# A nanobody against the helical face of a RelE/ParE toxin

A proline sits at the start of a helix in this target, a type II toxin-antitoxin system RelE/ParE family toxin from Sphingomonadales. Its ring marks one end of a largely helical binding site, where nonpolar side chains are bordered by mostly acidic ones.

Target sequence: MTKFRLTPEVDSDLEDIADYIIRDNPERALSFVDEVVAKFRVIGERPESFPLVEGLPWPLRSALHGNYRILFEIIDDLPHILRVIHGARDIDSLF

Starting nanobody sequence: EVQLVESGGGLVQAGGSLRLSCVASGITDDEINLAWYRQPPGNERDWVATIVQWLPFYADSVKGRFTVSRDNAKNTLYLQMNSLEPEDTATYYCWDFGNKIWGQGTLVTVSS

Folding the sequences together gives this model.
Amino acid sequence: MTKFRLTPEVDSDLEDIADYIIRDNPERALSFVDEVVAKFRVIGERPESFPLVEGLPWPLRSALHGNYRILFEIIDDLPHILRVIHGARDIDSLF
Amino acid sequence: EVQLVESGGGLVQAGGSLRLSCVASGITDDEINLAWYRQPPGNERDWVATIVQWLPFYADSVKGRFTVSRDNAKNTLYLQMNSLEPEDTATYYCWDFGNKIWGQGTLVTVSS
């Protein structure tokens, strides 16, 4: 039973990141996506263990994976994964 | 022992379609991680398409024309090739990322 939901934007985010990697290293693109999906499962198991993003008017949470941040919110005890973005990117520009 | 068998290649006119299959045997895992590569005559083997988790990925040269799909119950990776061009002429190979093995290949010839 899946303990999280993904928005269509996550598919696009992962496609964009993996497309960059796969041109030079298809095996690394596979491992990167597998690692991120494994992180989604960790978020699904313990969503409240990840910190809130400060300065926002709603409870957005962030989990780190390498140089990327996974942004999600909890709705009815279910994490909804919203974005996977590079860590330097301004979160305000995404919403 | 893991083996990959490609099929579905053949001769087709430009604009035509073909569907390739790669059947993996001897797999002990519940999920297969296979990719399509192709080797044009006299050239290196180039990546074409793969599925990672649920997400399909394509080389720029085939986006919009080729569709990769997977049937885990049959340990099979498919490549639907539409709007074929003479430049698509190549031997198409299946690659198993986990076991690091190639199939024997299936020849696709696209005539103008």

Residues are numbered sequentially along each chain, without an antibody numbering scheme. Every structure and change in binding described here is predicted, and none is measured.

At the start, the nanobody's CDR2 loop covers much of the nonpolar surface, while its framework W47 and CDR3 F97 meet the target's proline, P26. Each mutant is made from the best design so far, called the working design, and compared with it.

## The central nonpolar surface and its rim

The CDR2 swap F57L increases predicted affinity. Phenylalanine lies against the target's E15, A18 and I22. Leucine keeps E15 and A18, and the binder's W54 now reaches the target's L14. The smaller side chain may let the loop settle differently in this setting. L57 enters the working design.

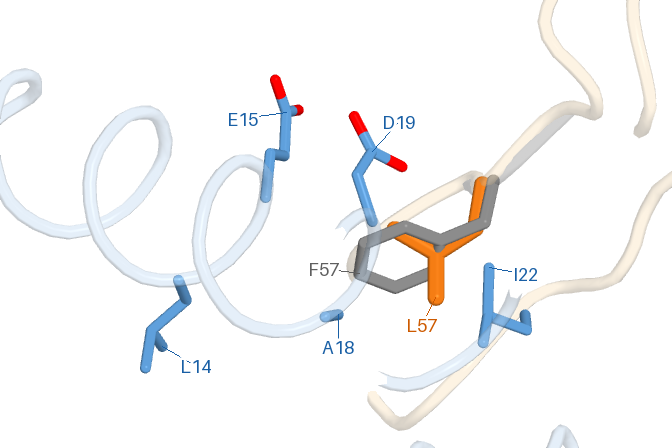
F57L, with the old side chain in gray, the new one in orange, and target residues including E15, A18 and I22 in blue. The close-ups each come from a single predicted structure, whose polar contacts are dashed; the text follows the consensus of the predictions, so the two can differ.

A mutant combining N33K in CDR1 with K100R in CDR3 is more likely to bind, by the model. Lysine 33 keeps asparagine's contact with the target's L30 and adds a salt bridge to D34, while either residue at binder position 100 pairs with the target's E27. The new charge pair is a plausible cause, though this mutant cannot separate the swaps. Both are carried forward.

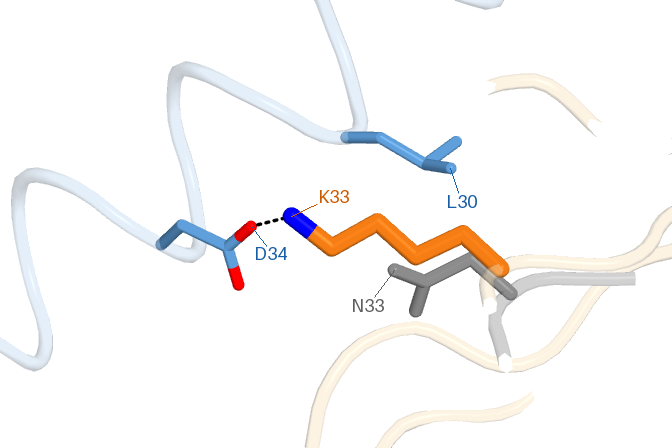
N33K beside the target's L30 and D34.

T50M, in CDR2, is predicted to stabilize the complex. Threonine only grazes the target's I22 and L30, whereas methionine rests against both and against P26. Its longer, flexible, nonpolar chain probably fills space that threonine leaves open. M50 joins the working design.

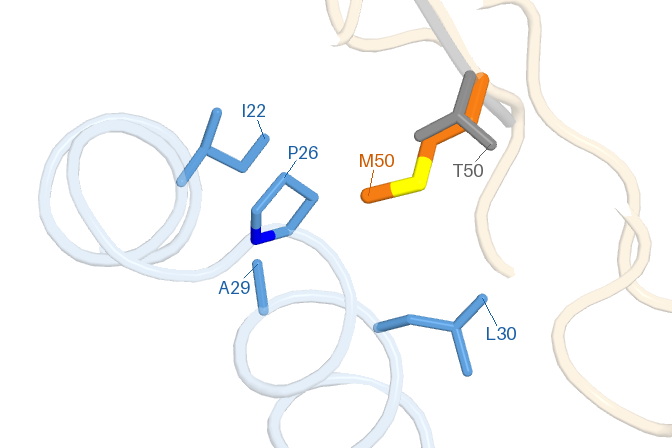
T50M among the target's I22, P26, A29 and L30.

## The CDR2 loop

With L55F, predicted affinity decreases, and the working design keeps leucine. L55 sits against the target's D11 and L14. Phenylalanine leaves D11 and spreads over L14, E15, A18 and V33, but the binder's M50 loses the target's L30, and its L57 loses E15. The ring seems to make room by displacing its neighbors.

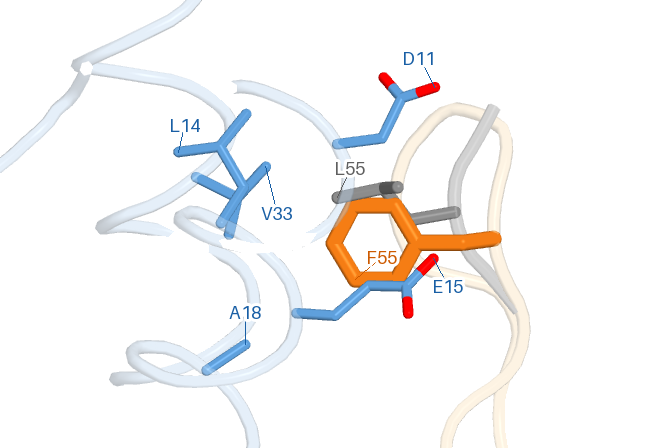
L55F with the target's D11, L14, E15, A18 and V33.

L55W is predicted to destabilize the complex greatly and is discarded. Tryptophan retains leucine's partners, hydrogen-bonds to the target's D11 and extends to L6, V33 and V37. Meanwhile the binder's W54 loses the target's L14, suggesting that the adjacent tryptophans compete for the same surface.

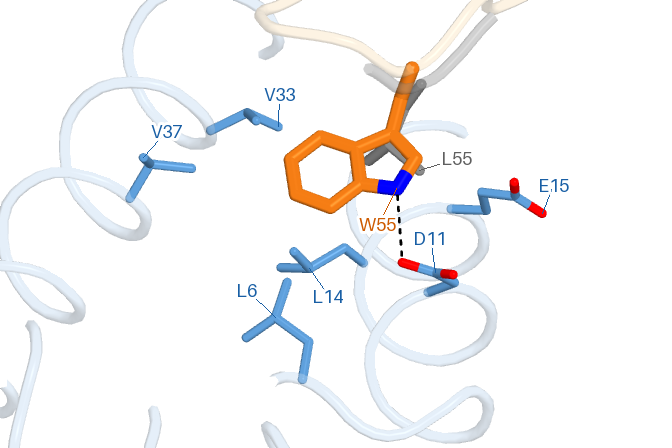
L55W near the target's L6, D11, L14, V33 and V37.

The reverse swap L57F leaves predicted affinity about the same, so L57 stays. In the current working design, leucine reaches the target's E15, A18 and I22, just as phenylalanine does. The ring again costs the binder's W54 its contact with the target's L14, so that contact alone cannot explain leucine's earlier advantage.

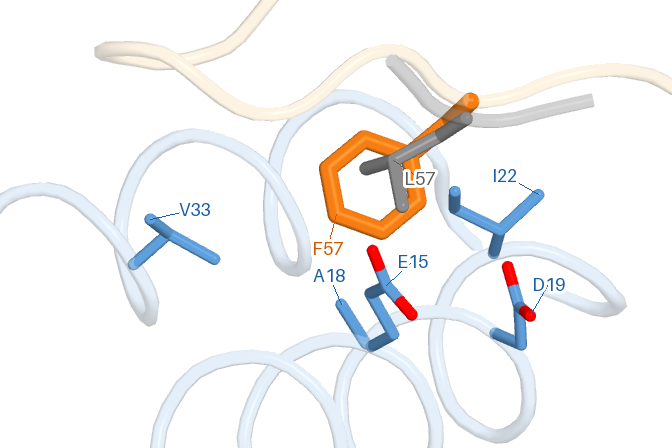
L57F facing the target's E15, A18 and I22.

The Q53Y mutant is less likely to bind, by the model, and is set aside. Glutamine hydrogen-bonds to the target's D34 and leans on V37. Tyrosine does both and adds packing against V33 and D34, so the contacts do not explain the decline.

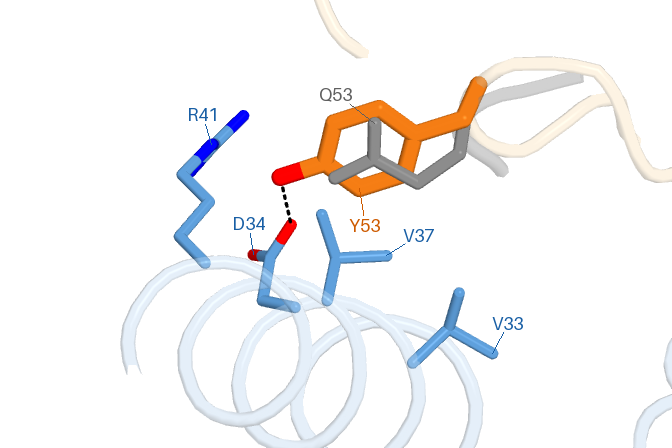
Q53Y beside the target's V33, D34, V37 and R41.

## CDR3 and the surface around the proline

Pairing Q53Y with the CDR3 swap F97Y decreases predicted affinity sharply, and neither is kept. Y53 makes the same contacts as it does alone. F97 covers the target's P26, E27 and L30, but Y97 lets go of P26. Since Q53Y alone costs less, the added hydroxyl at 97 probably contributes, perhaps by shifting the ring off the proline.

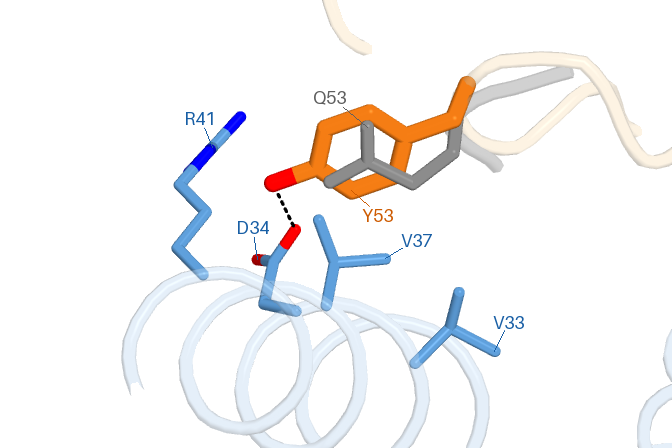
The Q53Y swap of the double mutant, with the target's V33, D34, V37 and R41.

R100K makes no appreciable difference to predicted binding, and R100 remains. Either positive side chain forms a salt bridge with the target's E27. This points to N33K as the likely source of the earlier gain from N33K and K100R together.

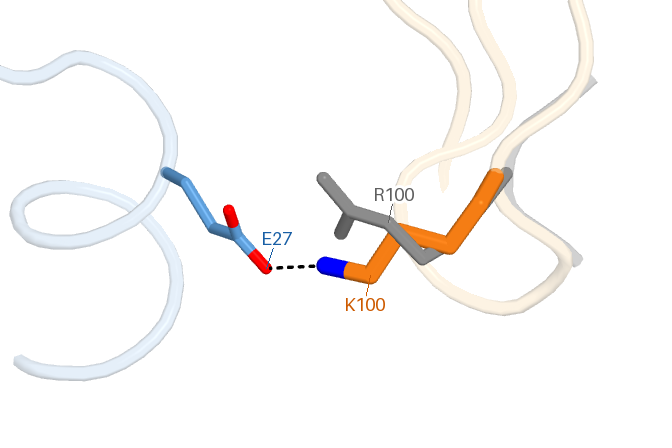
R100K next to the target's E27.

F97N makes the nanobody far less likely to bind, by the model, and is dropped. Of phenylalanine's target partners, asparagine keeps only L30, and the binder's M50 also loses the target's P26. A small polar amide appears to be a poor substitute for an aromatic face, which stacks well on proline.

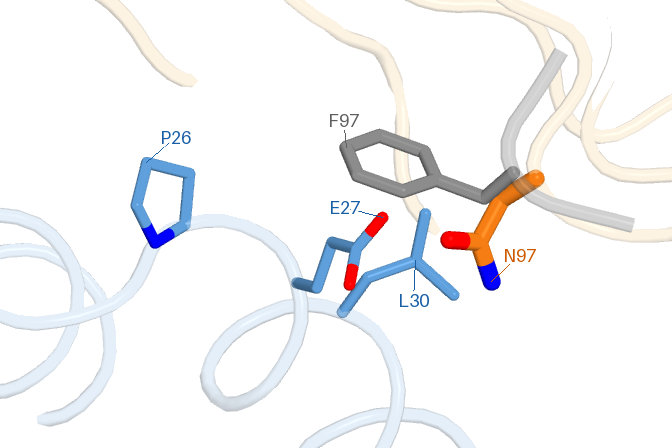
F97N with the target's P26, E27 and L30.

In CDR2, M50W is predicted to destabilize the complex severely, so methionine stays. Tryptophan keeps the target's I22 and P26 but gives up L30. The binder's W47 and F97 both lose the target's P26, and its L57 loses E15. The space that threonine underfills seems too tight for a rigid indole.

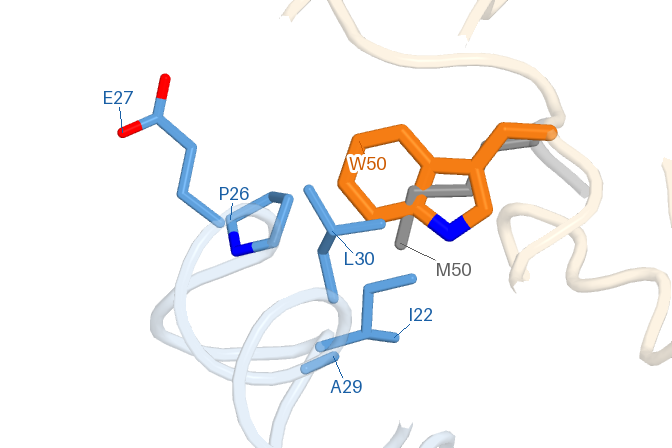
M50W among the target's I22, P26, E27, A29 and L30.

## Side chains across CDR2 and CDR3

Predicted affinity decreases steeply with L55Y, which is not retained. Tyrosine adds the target's E15 and V33 to leucine's contacts and hydrogen-bonds to D11. The binder's W54, however, loses both its own bond to D11 and its contact with L14. Every aromatic tried at position 55 disturbs a neighbor, which suggests crowding.

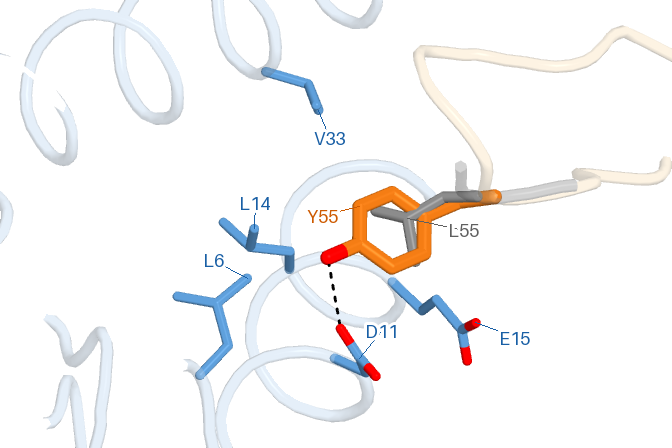
L55Y near the target's L6, D11, L14, E15 and V33.

The F97V mutant is much less likely to bind, by the model, and the working design is unchanged. Valine still meets the target's E27 and L30 but misses P26, and a new hydrogen bond from the binder's W95 to the target's E27 does not compensate. Nonpolar character alone appears insufficient here.

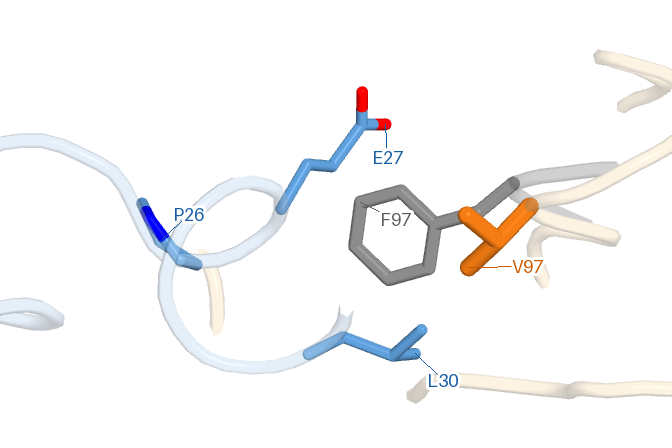
F97V facing the target's P26, E27 and L30.

Together, L57F and F97I are predicted to destabilize the complex strongly, and both are left behind. F57 keeps leucine's contacts, while the binder's W54 again loses the target's L14. I97 holds the target's L30 but loses P26 and E27. Because L57F alone is about neutral, F97I is the likely cause.

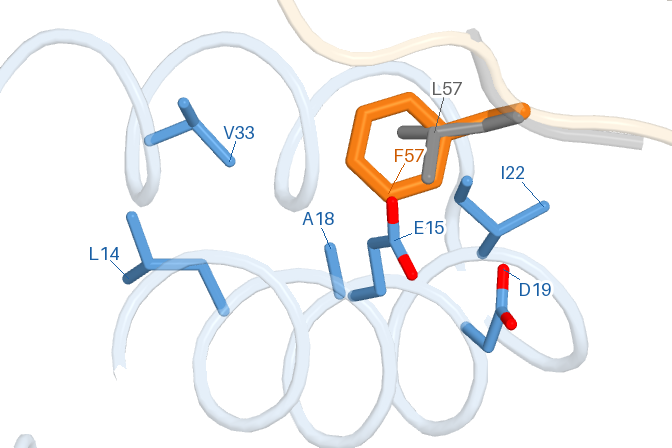
The L57F swap of the double mutant, with target residues including L14, E15, A18 and I22.

The CDR2 pair W54D and L57Q brings a large decrease in predicted affinity and is not adopted. In the working design, W54 lies against the target's L6, L14 and V37 and hydrogen-bonds to D11, while L57 covers the target's E15, A18 and I22. The mutant cannot be placed reliably on the target, so its contacts are unknown. Lost nonpolar surface and a negative charge near D11 may both matter, but neither swap can be singled out.

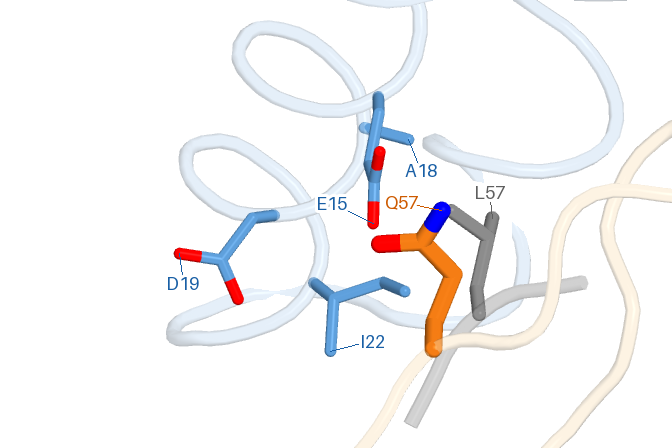
The L57Q swap of the double mutant, with the target's E15, A18, D19 and I22.

With Q53S, the model finds binding far less likely, and glutamine stays. Serine only brushes the target's D34 and V37, losing glutamine's hydrogen bond and packing. It is probably too short, although the tyrosine mutant shows that reach is not the only requirement.

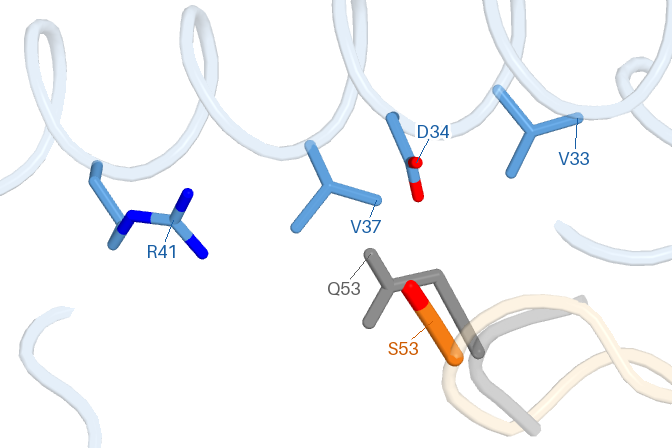
Q53S near the target's V33, D34, V37 and R41.

Y58F, also in CDR2, leaves the predicted stability of the complex essentially unchanged, and Y58 is kept. Either ring makes only glancing contact with the target's D19, so the hydroxyl seems to contribute little.

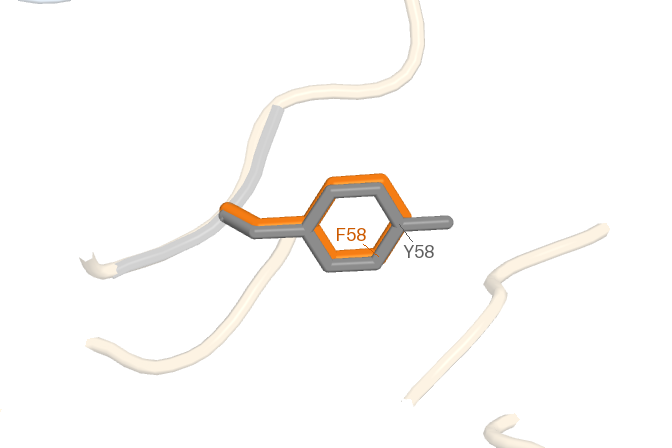
Y58F, with no target residue close enough to be drawn.

L55E greatly decreases predicted affinity and is discarded. Leucine rests on the target's D11 and L14, but the glutamate mutant yields no dependable model of the complex. A carboxylate would plausibly be repelled by the target's D11 and E15 and be costly to bury against L14.

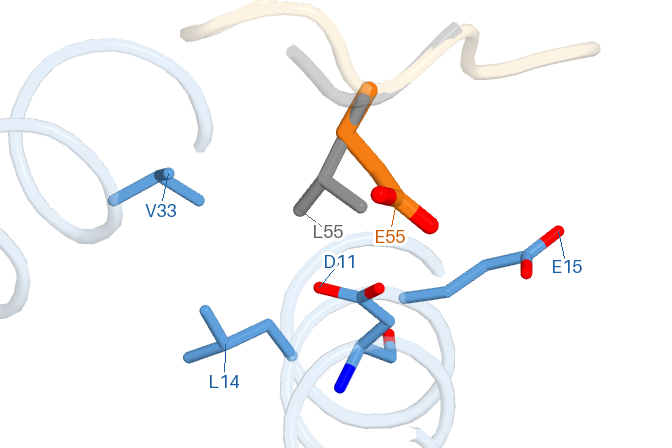
L55E with the target's D11, L14, E15 and V33.

## The whole interface

The best design carries N33K, T50M, F57L and K100R. Its predicted affinity is far higher than that of the starting nanobody, and its interface is modelled with confidence.

Final nanobody sequence: EVQLVESGGGLVQAGGSLRLSCVASGITDDEIKLAWYRQPPGNERDWVAMIVQWLPLYADSVKGRFTVSRDNAKNTLYLQMNSLEPEDTATYYCWDFGNRIWGQGTLVTVSS

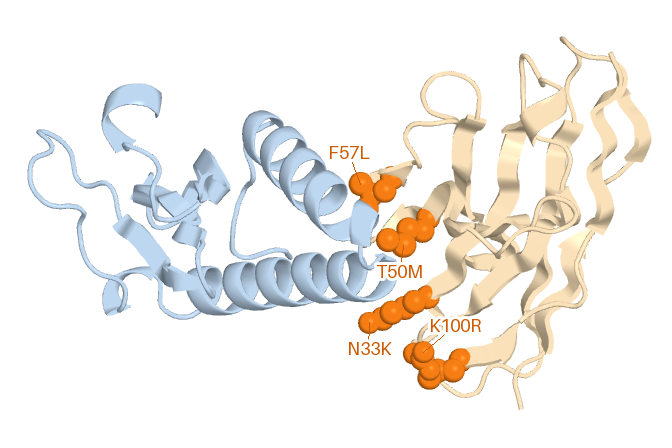
The final complex, with the target in pale blue, the binder in pale orange, and side chains that differ from the start as orange spheres.

The predictions favor a binder that covers this target's nonpolar surface with closely fitted side chains. Around the target's I22, P26 and L30, that means phenylalanine at binder position 97 and flexible methionine at 50, alongside W47 and V52. Toward the target's L14 and V37, it means keeping the binder's W54, a compact leucine at 55 and a hydrogen-bonding glutamine at 53. Position 57 accepts leucine or phenylalanine.

At the rim, the predictions favor complementary charges: lysine at binder position 33 for the target's D34, and lysine or arginine at 100 for E27. The binder's D60 and K63, never varied, pair with the target's R23 and D19. The swaps to avoid are aromatics or glutamate at 55, tryptophan at 50, serine or tyrosine at 53, tyrosine or smaller side chains at 97, and polar replacements at 54 and 57 together. On this surface, added contacts are not expected to help when they cost neighboring residues their own.